Researcher: The target is a DUF5753 domain-containing protein from Kibdelosporangium aridum, and the chain used here may be just one domain of it.
Target sequence: MRQQQRLFDKPRIKLHALIHESILQREIGQEQIFRLIELADLRNVTIQVVPQSTKMPPGLSGSAVILSFDDADEPDVAFTDTLVELVEIQEKRRVGIVRNTLRRLEATALSPQATVSLLKETT
The binder is a nanobody, numbered sequentially along its chain rather than by an antibody scheme.
Starting binder: QVQLQESGGGLVQAGGSLRVSCAASGRTSSTAIYAWFRQAPGKEREFLAAMLGRRFTLYGDSVRGRFTISRDYAKNSVDLQLDGLRPEDTAVYYCAASLNLLFFLQEDGYDYWGQGTQVTVSS

Folding the sequences together gives this model.
Amino acid sequence: MRQQQRLFDKPRIKLHALIHESILQREIGQEQIFRLIELADLRNVTIQVVPQSTKMPPGLSGSAVILSFDDADEPDVAFTDTLVELVEIQEKRRVGIVRNTLRRLEATALSPQATVSLLKETT
Amino acid sequence: QVQLQESGGGLVQAGGSLRVSCAASGRTSSTAIYAWFRQAPGKEREFLAAMLGRRFTLYGDSVRGRFTISRDYAKNSVDLQLDGLRPEDTAVYYCAASLNLLFFLQEDGYDYWGQGTQVTVSS
């Protein structure tokens, strides 16, 4: 494995993603499942699947991502999909709402290890 | 399904400026993530900048403060303004796109690439 496959090999950026299980069944092909497994192995990336039985709260579609930075002056940013566009959320209060929502969803989310096991079964 | 064509490369003297453009066609929704890379002879491809969503931008350490990524919706292009150019900025500049929010941190997460445009900076 060569470093050229990773844009941010040193963890200047941390990525935490929650993916609703329904996305895996409808929107992600086999190649992208392999890419998720590889991505989940990076030490600056946390990927967790939210079980299909869990209802996503209003404002979150099938996935949400928070990017965090090592520089304390660089605020977190959140992303979610809508029906027609990627929505970036940079305002601090709104990012906090997304983060708290993700923290609440983590109670029902698969662990990162269980998420990888699920992804491998999906292939 | 996304086709990318770079333009605007050329020869410029050190200290000068140049603007490279990436025209996008095909499935170029607002959910696409666009990035600029460059590759000098004998070196690994280097990340320069990315545009996530409508306004969020990321820059590589070597070019932060000198290069500016922007989107021109009238031309359906993603542009990179190159300021304060140095001979070591000589390279082929590539535009790349990813249609998936989760994979933009890895070079191989960009499935669509242009053919590149040569930028040459003379001393």
């Amino acid at each position: 494995m060569r470093q050229q496959q990773r844009l941010f090999d040193k963890p200047r950026i941390k990525l935490h993603a929650l993916i609703h299980e329904s996305i895996l069944q409808r929107e992600i092909g086999q190649e992208q499942i392999f890419r998720l497994i590889e991505l989940a192995d990076l030490r600056n990336v946390t990927i967790q699947v939210v079980p299909q039985s869990t209802k996503m709260p209003p404002g979150l579609s099938g996935s949400a991502v928070i990017l965090s930075f090592d520089d304390a002056d660089e605020p977190d940013v959140a992303f979610t999909d809508t029906l027609v566009e990627l929505v970036e959320i940079q305002e601090k209060r709104r990012v906090g709402i997304v983060r708290n929502t993700l923290r609440r969803l983590e109670a029902t989310a698969l662990s990162p290890q269980a998420t990888v096991s699920l992804l491998k079964e999906t292939t | 399904q996304v086709q990318l064509q770079e333009s605007g490369g050329g020869l410029v003297q050190a200290g000068g400026s140049l603007r490279v453009s990436c025209a996008a066609s095909g499935r170029t929704s607002s959910t696409a993530i666009y990035a600029w890379f460059r590759q000098a002879p004998g070196k690994e491809r280097e990340f320069l900048a990315a545009m996530l969503g409508r306004r969020f931008t990321l820059y590589g350490d070597s070019v932060r403060g000198r290069f500016t990524i922007s989107r021109d919706y009238a031309k359906n292009s993603v542009d990179l303004q190159l300021d304060g150019l140095r001979p070591e900025d000589t390279a082929v500049y590539y535009c790349a796109a990813s249609l998936n929010l989760l994979f933009f941190l890895q070079e191989d997460g960009y499935d669509y690439w242009g053919q590149g445009t040569q930028v040459t900076v003379s001393s």
What does the site look like?

Modeller: It is largely greasy with a charged rim. The target's L7, F8, I13, V65, L67, F69, V77 and F79 offer nonpolar surface, while its R12, R35, E38 and E88 bring charge. In the starting model, the binder's CDR2 lays F56 and L58 on the strands, and its CDR3 runs L101 to L105 across the rest. Binder D111 pairs with target R35, and binder D61 with target R12. All of this, structures and verdicts alike, is a prediction model's reading of the interface, not a laboratory measurement.

Researcher: Round one pairs F56M in CDR2 with D108F in CDR3. Is the F56M + D108F variant a stronger or weaker binder than the parent?

Modeller: Weaker, by prediction, so the parent stays. F56 touches the target's F69, V77, F79 and Q90; M56 keeps all but Q90. D108 sits near target E38, an unfavorable pairing of like charges, and F108 instead lies against target R35. Losing the aromatic ring at 56 may cost something, but the two edits can't be separated.

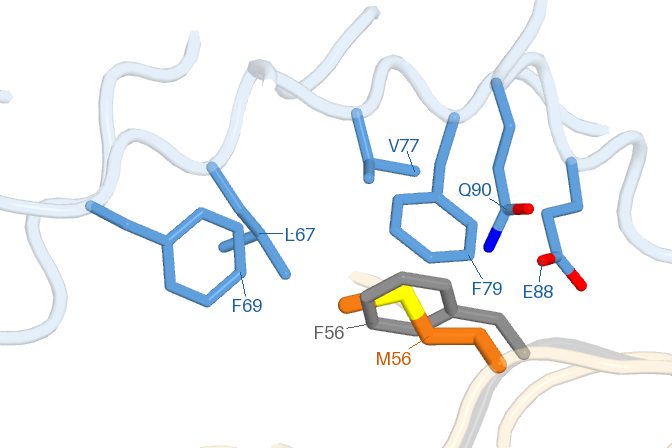
F56M in close-up, old side chain gray, new one orange, with target residues including F69, V77, F79 and Q90 in blue. In every panel, a dashed line is a polar contact in that particular model; a bond that most other predictions lack is treated as absent in the text.

Researcher: Next, S98V + Q106L, both in CDR3. A help, a hindrance, or neither for binding the target?

Modeller: A predicted help, and this becomes the parent. Q106 meets only the target's L39, whereas L106 reaches R35, E38 and L39. A nonpolar side chain plausibly suits L39 better than a polar one. Position 98 has no steady target contact before or after, so its share is unknown.

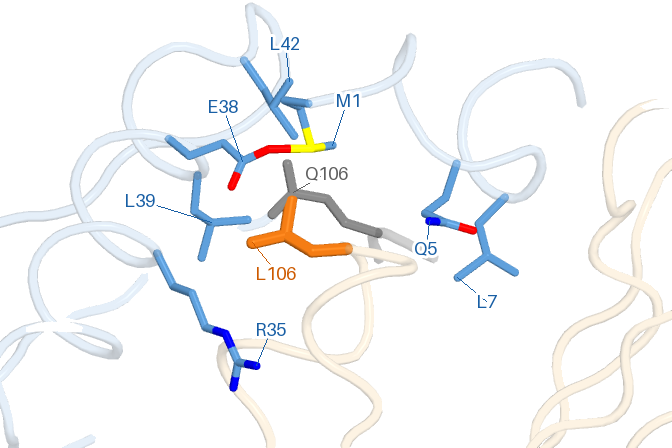
Q106L beside target residues including R35, E38 and L39.

Researcher: Now L52I in CDR2 with F103W in CDR3. How does L52I + F103W alter the way the binder recognises the target?

Modeller: Recognition worsens in the prediction, and the parent stands. The contacts don't say why: residue 52 still touches target F79, and residue 103 still touches the target's Q32, R35 and L36. Binder T31 even gains a contact with target E85.

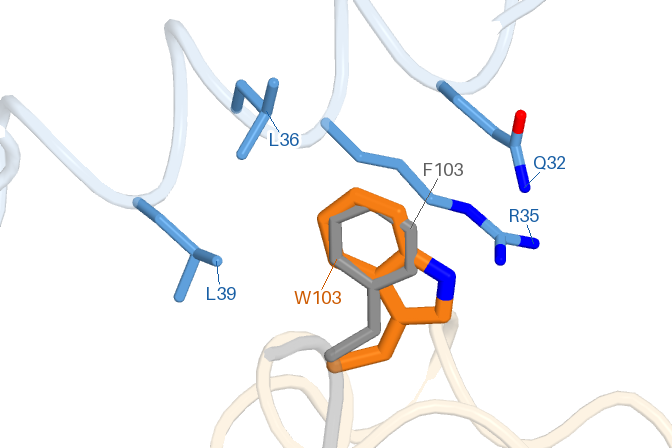
F103W with target residues Q32, R35, L36 and L39.

Researcher: G53Q in CDR2 and L106F in CDR3 come together. What is the expected binding outcome relative to the parent?

Modeller: Likely impaired, and by a large margin, so the parent is kept. Q53 turns G53's marginal approach to the target's L86 and E88 into real contact. F106 leaves R35 and E38 for the target's R6 and L42, keeping L39, and the R55 backbone hydrogen bond to target E88 disappears. The bulkier ring at 106 may fit less well, though G53Q could share the blame.

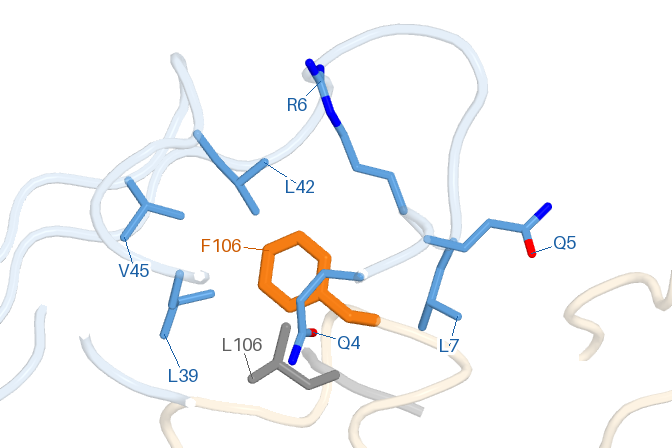
L106F with target residues including R6, L39 and L42.

Researcher: The next round has I33G in CDR1 and G53S in CDR2. Does the variant retain less affinity for the target than the parent?

Modeller: No, it is predicted to hold about the same, so the parent isn't replaced. I33 only grazes target L86, and G33 touches nothing steadily. S53 gains a hydrogen bond to target E88, but the backbone hydrogen bonds from R54 and R55 to that same residue vanish, as does L52's contact with target F79. The gain and losses may roughly cancel.

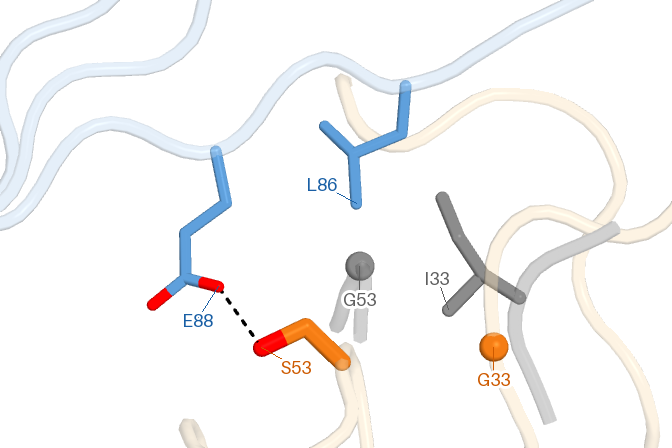
I33G and G53S near target residues L86 and E88.

Researcher: A32Q in CDR1 joins D108N in CDR3. Does the A32Q + D108N variant lose affinity for the target?

Modeller: No, it is predicted to gain affinity, and it becomes the parent. A32 has no steady contact; the new Q32 rests against target L86. D108 sits by target E38, charge facing like charge. N108 forms a hydrogen bond with E38 and keeps the backbone hydrogen bond to target R35. Removing that repulsion is a likely contributor, but A32Q isn't tested apart from it.

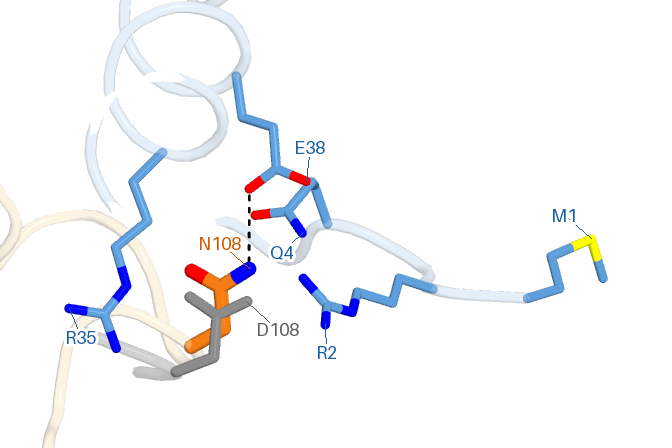
D108N with target residues including R35 and E38.

Researcher: G53R in CDR2 plus L101N in CDR3. Stronger or weaker than the parent?

Modeller: Weaker, the model predicts, and the parent holds. R53 gains a salt bridge with target E85 and a backbone hydrogen bond to target E88. L101, however, lies on the target's V65 and F79, and N101 gives both up for marginal approaches to T82, L83 and L86. The pose shifts too. Polar asparagine is probably a poor stand-in on that nonpolar surface, though the edits are confounded.

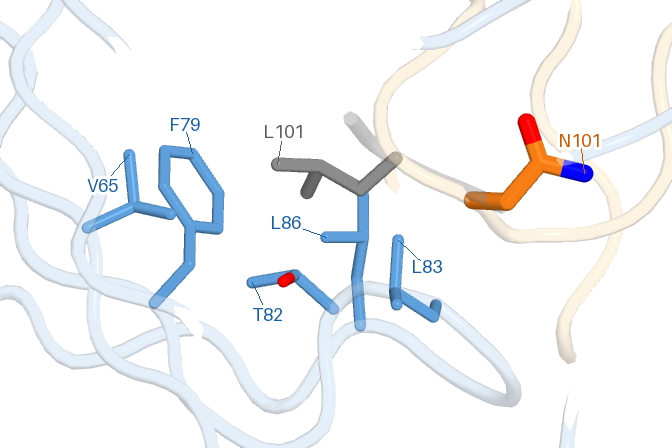
L101N with target residues V65, F79, T82, L83 and L86.

Researcher: L58N stands alone, in CDR2. Your verdict: a help, a hindrance, or neither?

Modeller: A large hindrance, by prediction; the parent is unchanged. L58 nestles against the target's I13 and F69, while N58 touches F8 instead. The pose shifts, and F56 loses the target's V77 and Q90. With a single edit, the result belongs to position 58: a polar group likely suits this greasy patch badly.

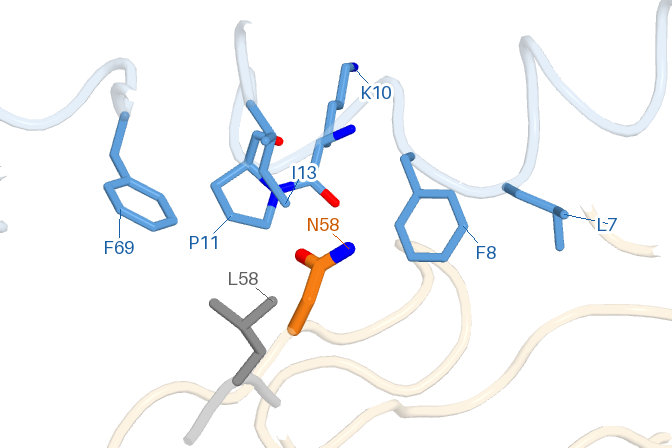
L58N with target residues including F8, I13 and F69.

Researcher: L52A in CDR2 and E107D in CDR3 are combined. How do they alter recognition of the target?

Modeller: Recognition worsens greatly in the prediction, and the parent remains. A52 still touches target F79, but with a smaller side chain. E107 has no steady contact, while D107 gains a backbone-to-backbone hydrogen bond with target R6. The pose shifts, taking F56 off target Q90 and L102 off target V65. Lost bulk at 52 may matter, but neither edit can be singled out.

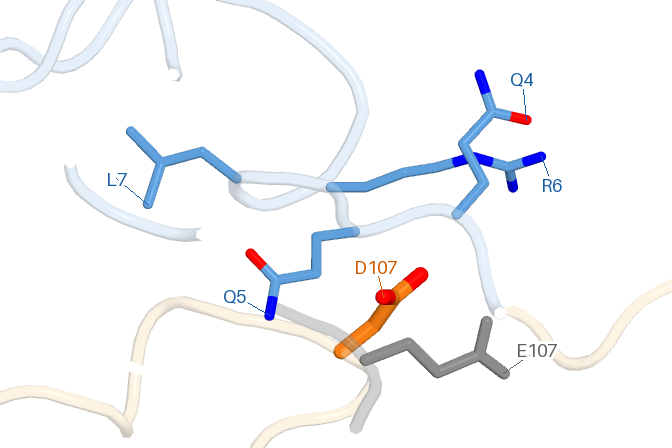
E107D with target residues Q4, Q5, R6 and L7.

Researcher: Y59W in CDR2 with G109D in CDR3. What is the expected outcome against the parent?

Modeller: Likely impaired, so the parent stays. Y59 has no steady contact, and W59 only skims the target's F8 and R12. D109 adds a salt bridge and a backbone hydrogen bond to target R35, which G109 merely approaches. Yet N108 loses its own backbone hydrogen bond to R35, binder Q32 leaves target L86, and L102 leaves target V65. The added charge pair apparently doesn't cover the round's costs.

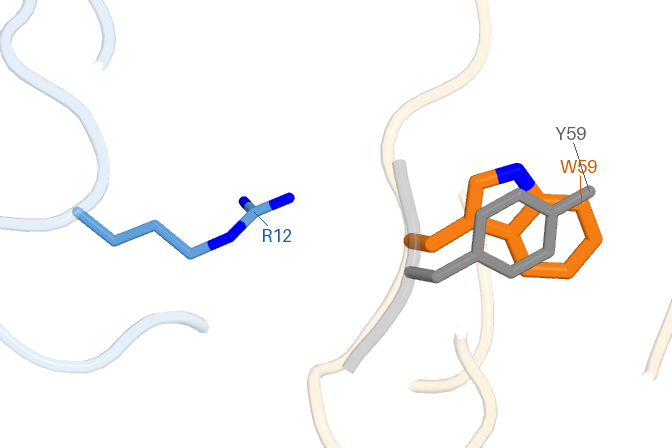
Y59W with target residue R12.

Researcher: Two CDR3 leucines shrink: L102A + L106V. Does this variant retain less affinity than the parent?

Modeller: Yes, much less, by prediction, and the parent is kept. L102 touches target V65, but A102 makes only faint approaches to the target's L15, L36 and L39. L106 covers R35, E38 and L39; V106 holds just L39. The pose shifts as well. Smaller side chains probably leave nonpolar surface uncovered, with the two contributions unresolved.

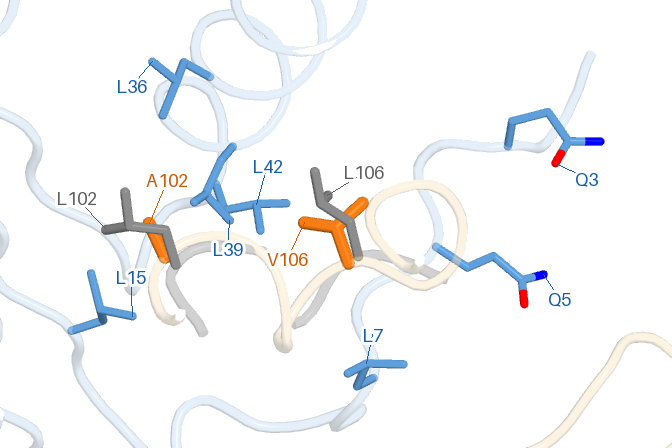
L102A and L106V with target residues including L15, L36 and L39.

Researcher: Position 58 returns with L58F alone. Does it lose affinity for the target?

Modeller: Yes, affinity is predicted to be lost, and the parent holds. F58 keeps the target's I13 and F69 and adds F8. But the pose shifts: F56 leaves target Q90, binder Q32 leaves target L86, and binder D61 comes near target D9, like charge to like. The larger ring may be too big for this spot.

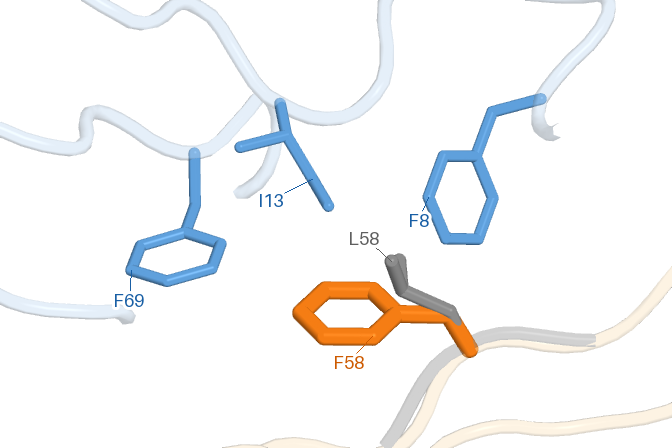
L58F with target residues F8, I13 and F69, the old binder laid onto the new pose.

Researcher: F104Y + E107W, both in CDR3. Stronger or weaker than the parent?

Modeller: Far weaker, by prediction, leaving the parent in place. F104 touches the target's F8 and L67. Y104 swaps L67 for L7, and its side chain hydrogen-bonds to the L7 backbone. W107 lies against target Q32, where E107 has no steady contact. The whole pose differs, so the new contacts don't isolate a cause; added bulk at 107 is one possibility.

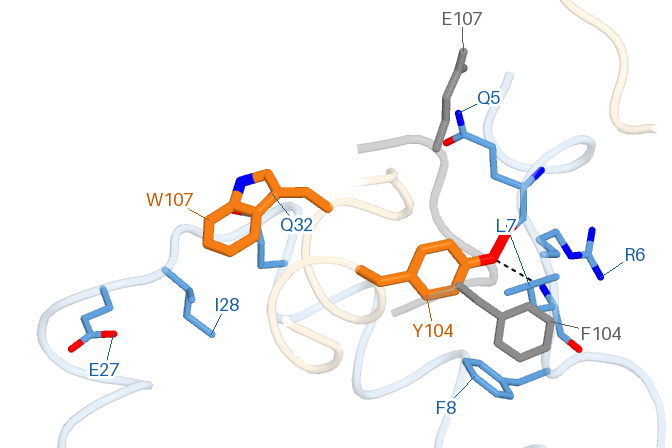
F104Y and E107W with target residues including L7, F8 and Q32, the old binder laid onto the new pose.

Researcher: R55G + F56I, neighbors in CDR2. A help, a hindrance, or neither?

Modeller: A predicted hindrance; the parent stays. R55 and F56 each make a backbone hydrogen bond to target E88, and both bonds go. G55 barely nears target Q90. I56 still touches the target's F69, V77 and Q90, but without an aromatic ring. L52 also leaves target F79. Weaker anchoring of the loop is a fair inference, shared between the edits.

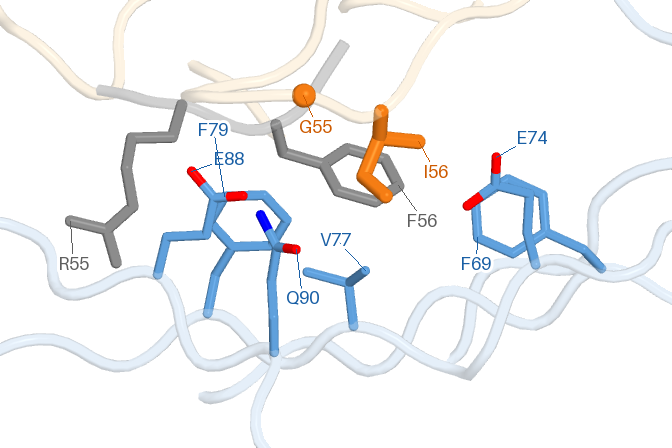
R55G and F56I with target residues including F69, V77, E88 and Q90.

Researcher: T31V, a lone edit in CDR1. How does it alter recognition?

Modeller: Recognition improves in the prediction, and T31V joins the parent. Neither T31 nor V31 has a steady target contact, so the interface offers no explanation.

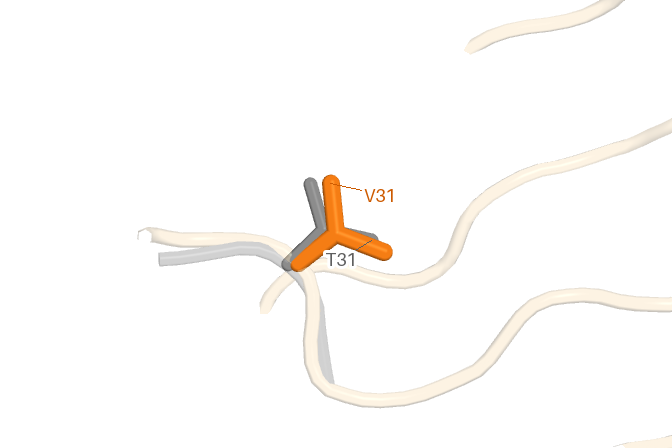
T31V, with no target residue close enough to be drawn.

Researcher: Where does that leave the best design?

Modeller: It carries T31V, A32Q, S98V, Q106L and D108N, and is predicted to bind far better than the start.
Final binder: QVQLQESGGGLVQAGGSLRVSCAASGRTSSVQIYAWFRQAPGKEREFLAAMLGRRFTLYGDSVRGRFTISRDYAKNSVDLQLDGLRPEDTAVYYCAAVLNLLFFLLENGYDYWGQGTQVTVSS

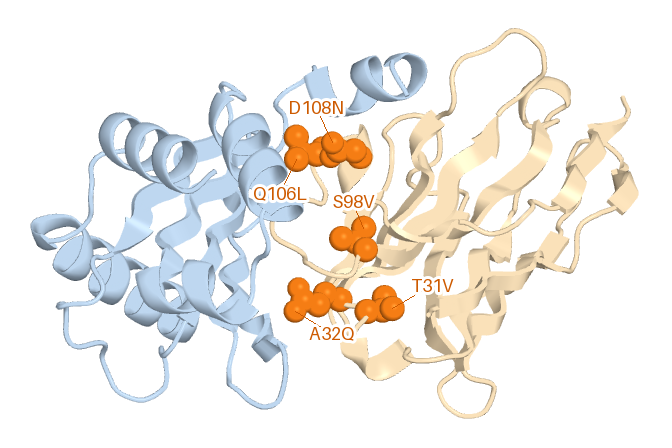
The whole final complex, target pale blue and binder pale orange, with side chains that differ from the start as orange spheres.

Researcher: So what does this target want from a binder?

Modeller: The predictions favor a nonpolar core with a few well-placed polar contacts. Position 58 gives the clearest lesson: leucine beats both asparagine and phenylalanine, each tested alone. Leucine also looks best at 106, ahead of glutamine, phenylalanine and valine, though every comparison there includes a second edit. An aromatic at 56 is favored over methionine or isoleucine, with the same caveat. Leucines at 52, 101 and 102 and phenylalanines at 103 and 104 are worth keeping, since every round altering them fares worse, always in company. Around the rim, D111 suits target R35 and D61 suits target R12, while an uncharged asparagine at 108 seems better than aspartate beside target E38. What to avoid is polarity or lost bulk on the greasy patch, oversized side chains at 58 and probably 106, and trust in a new hydrogen bond or salt bridge that comes at the core's expense.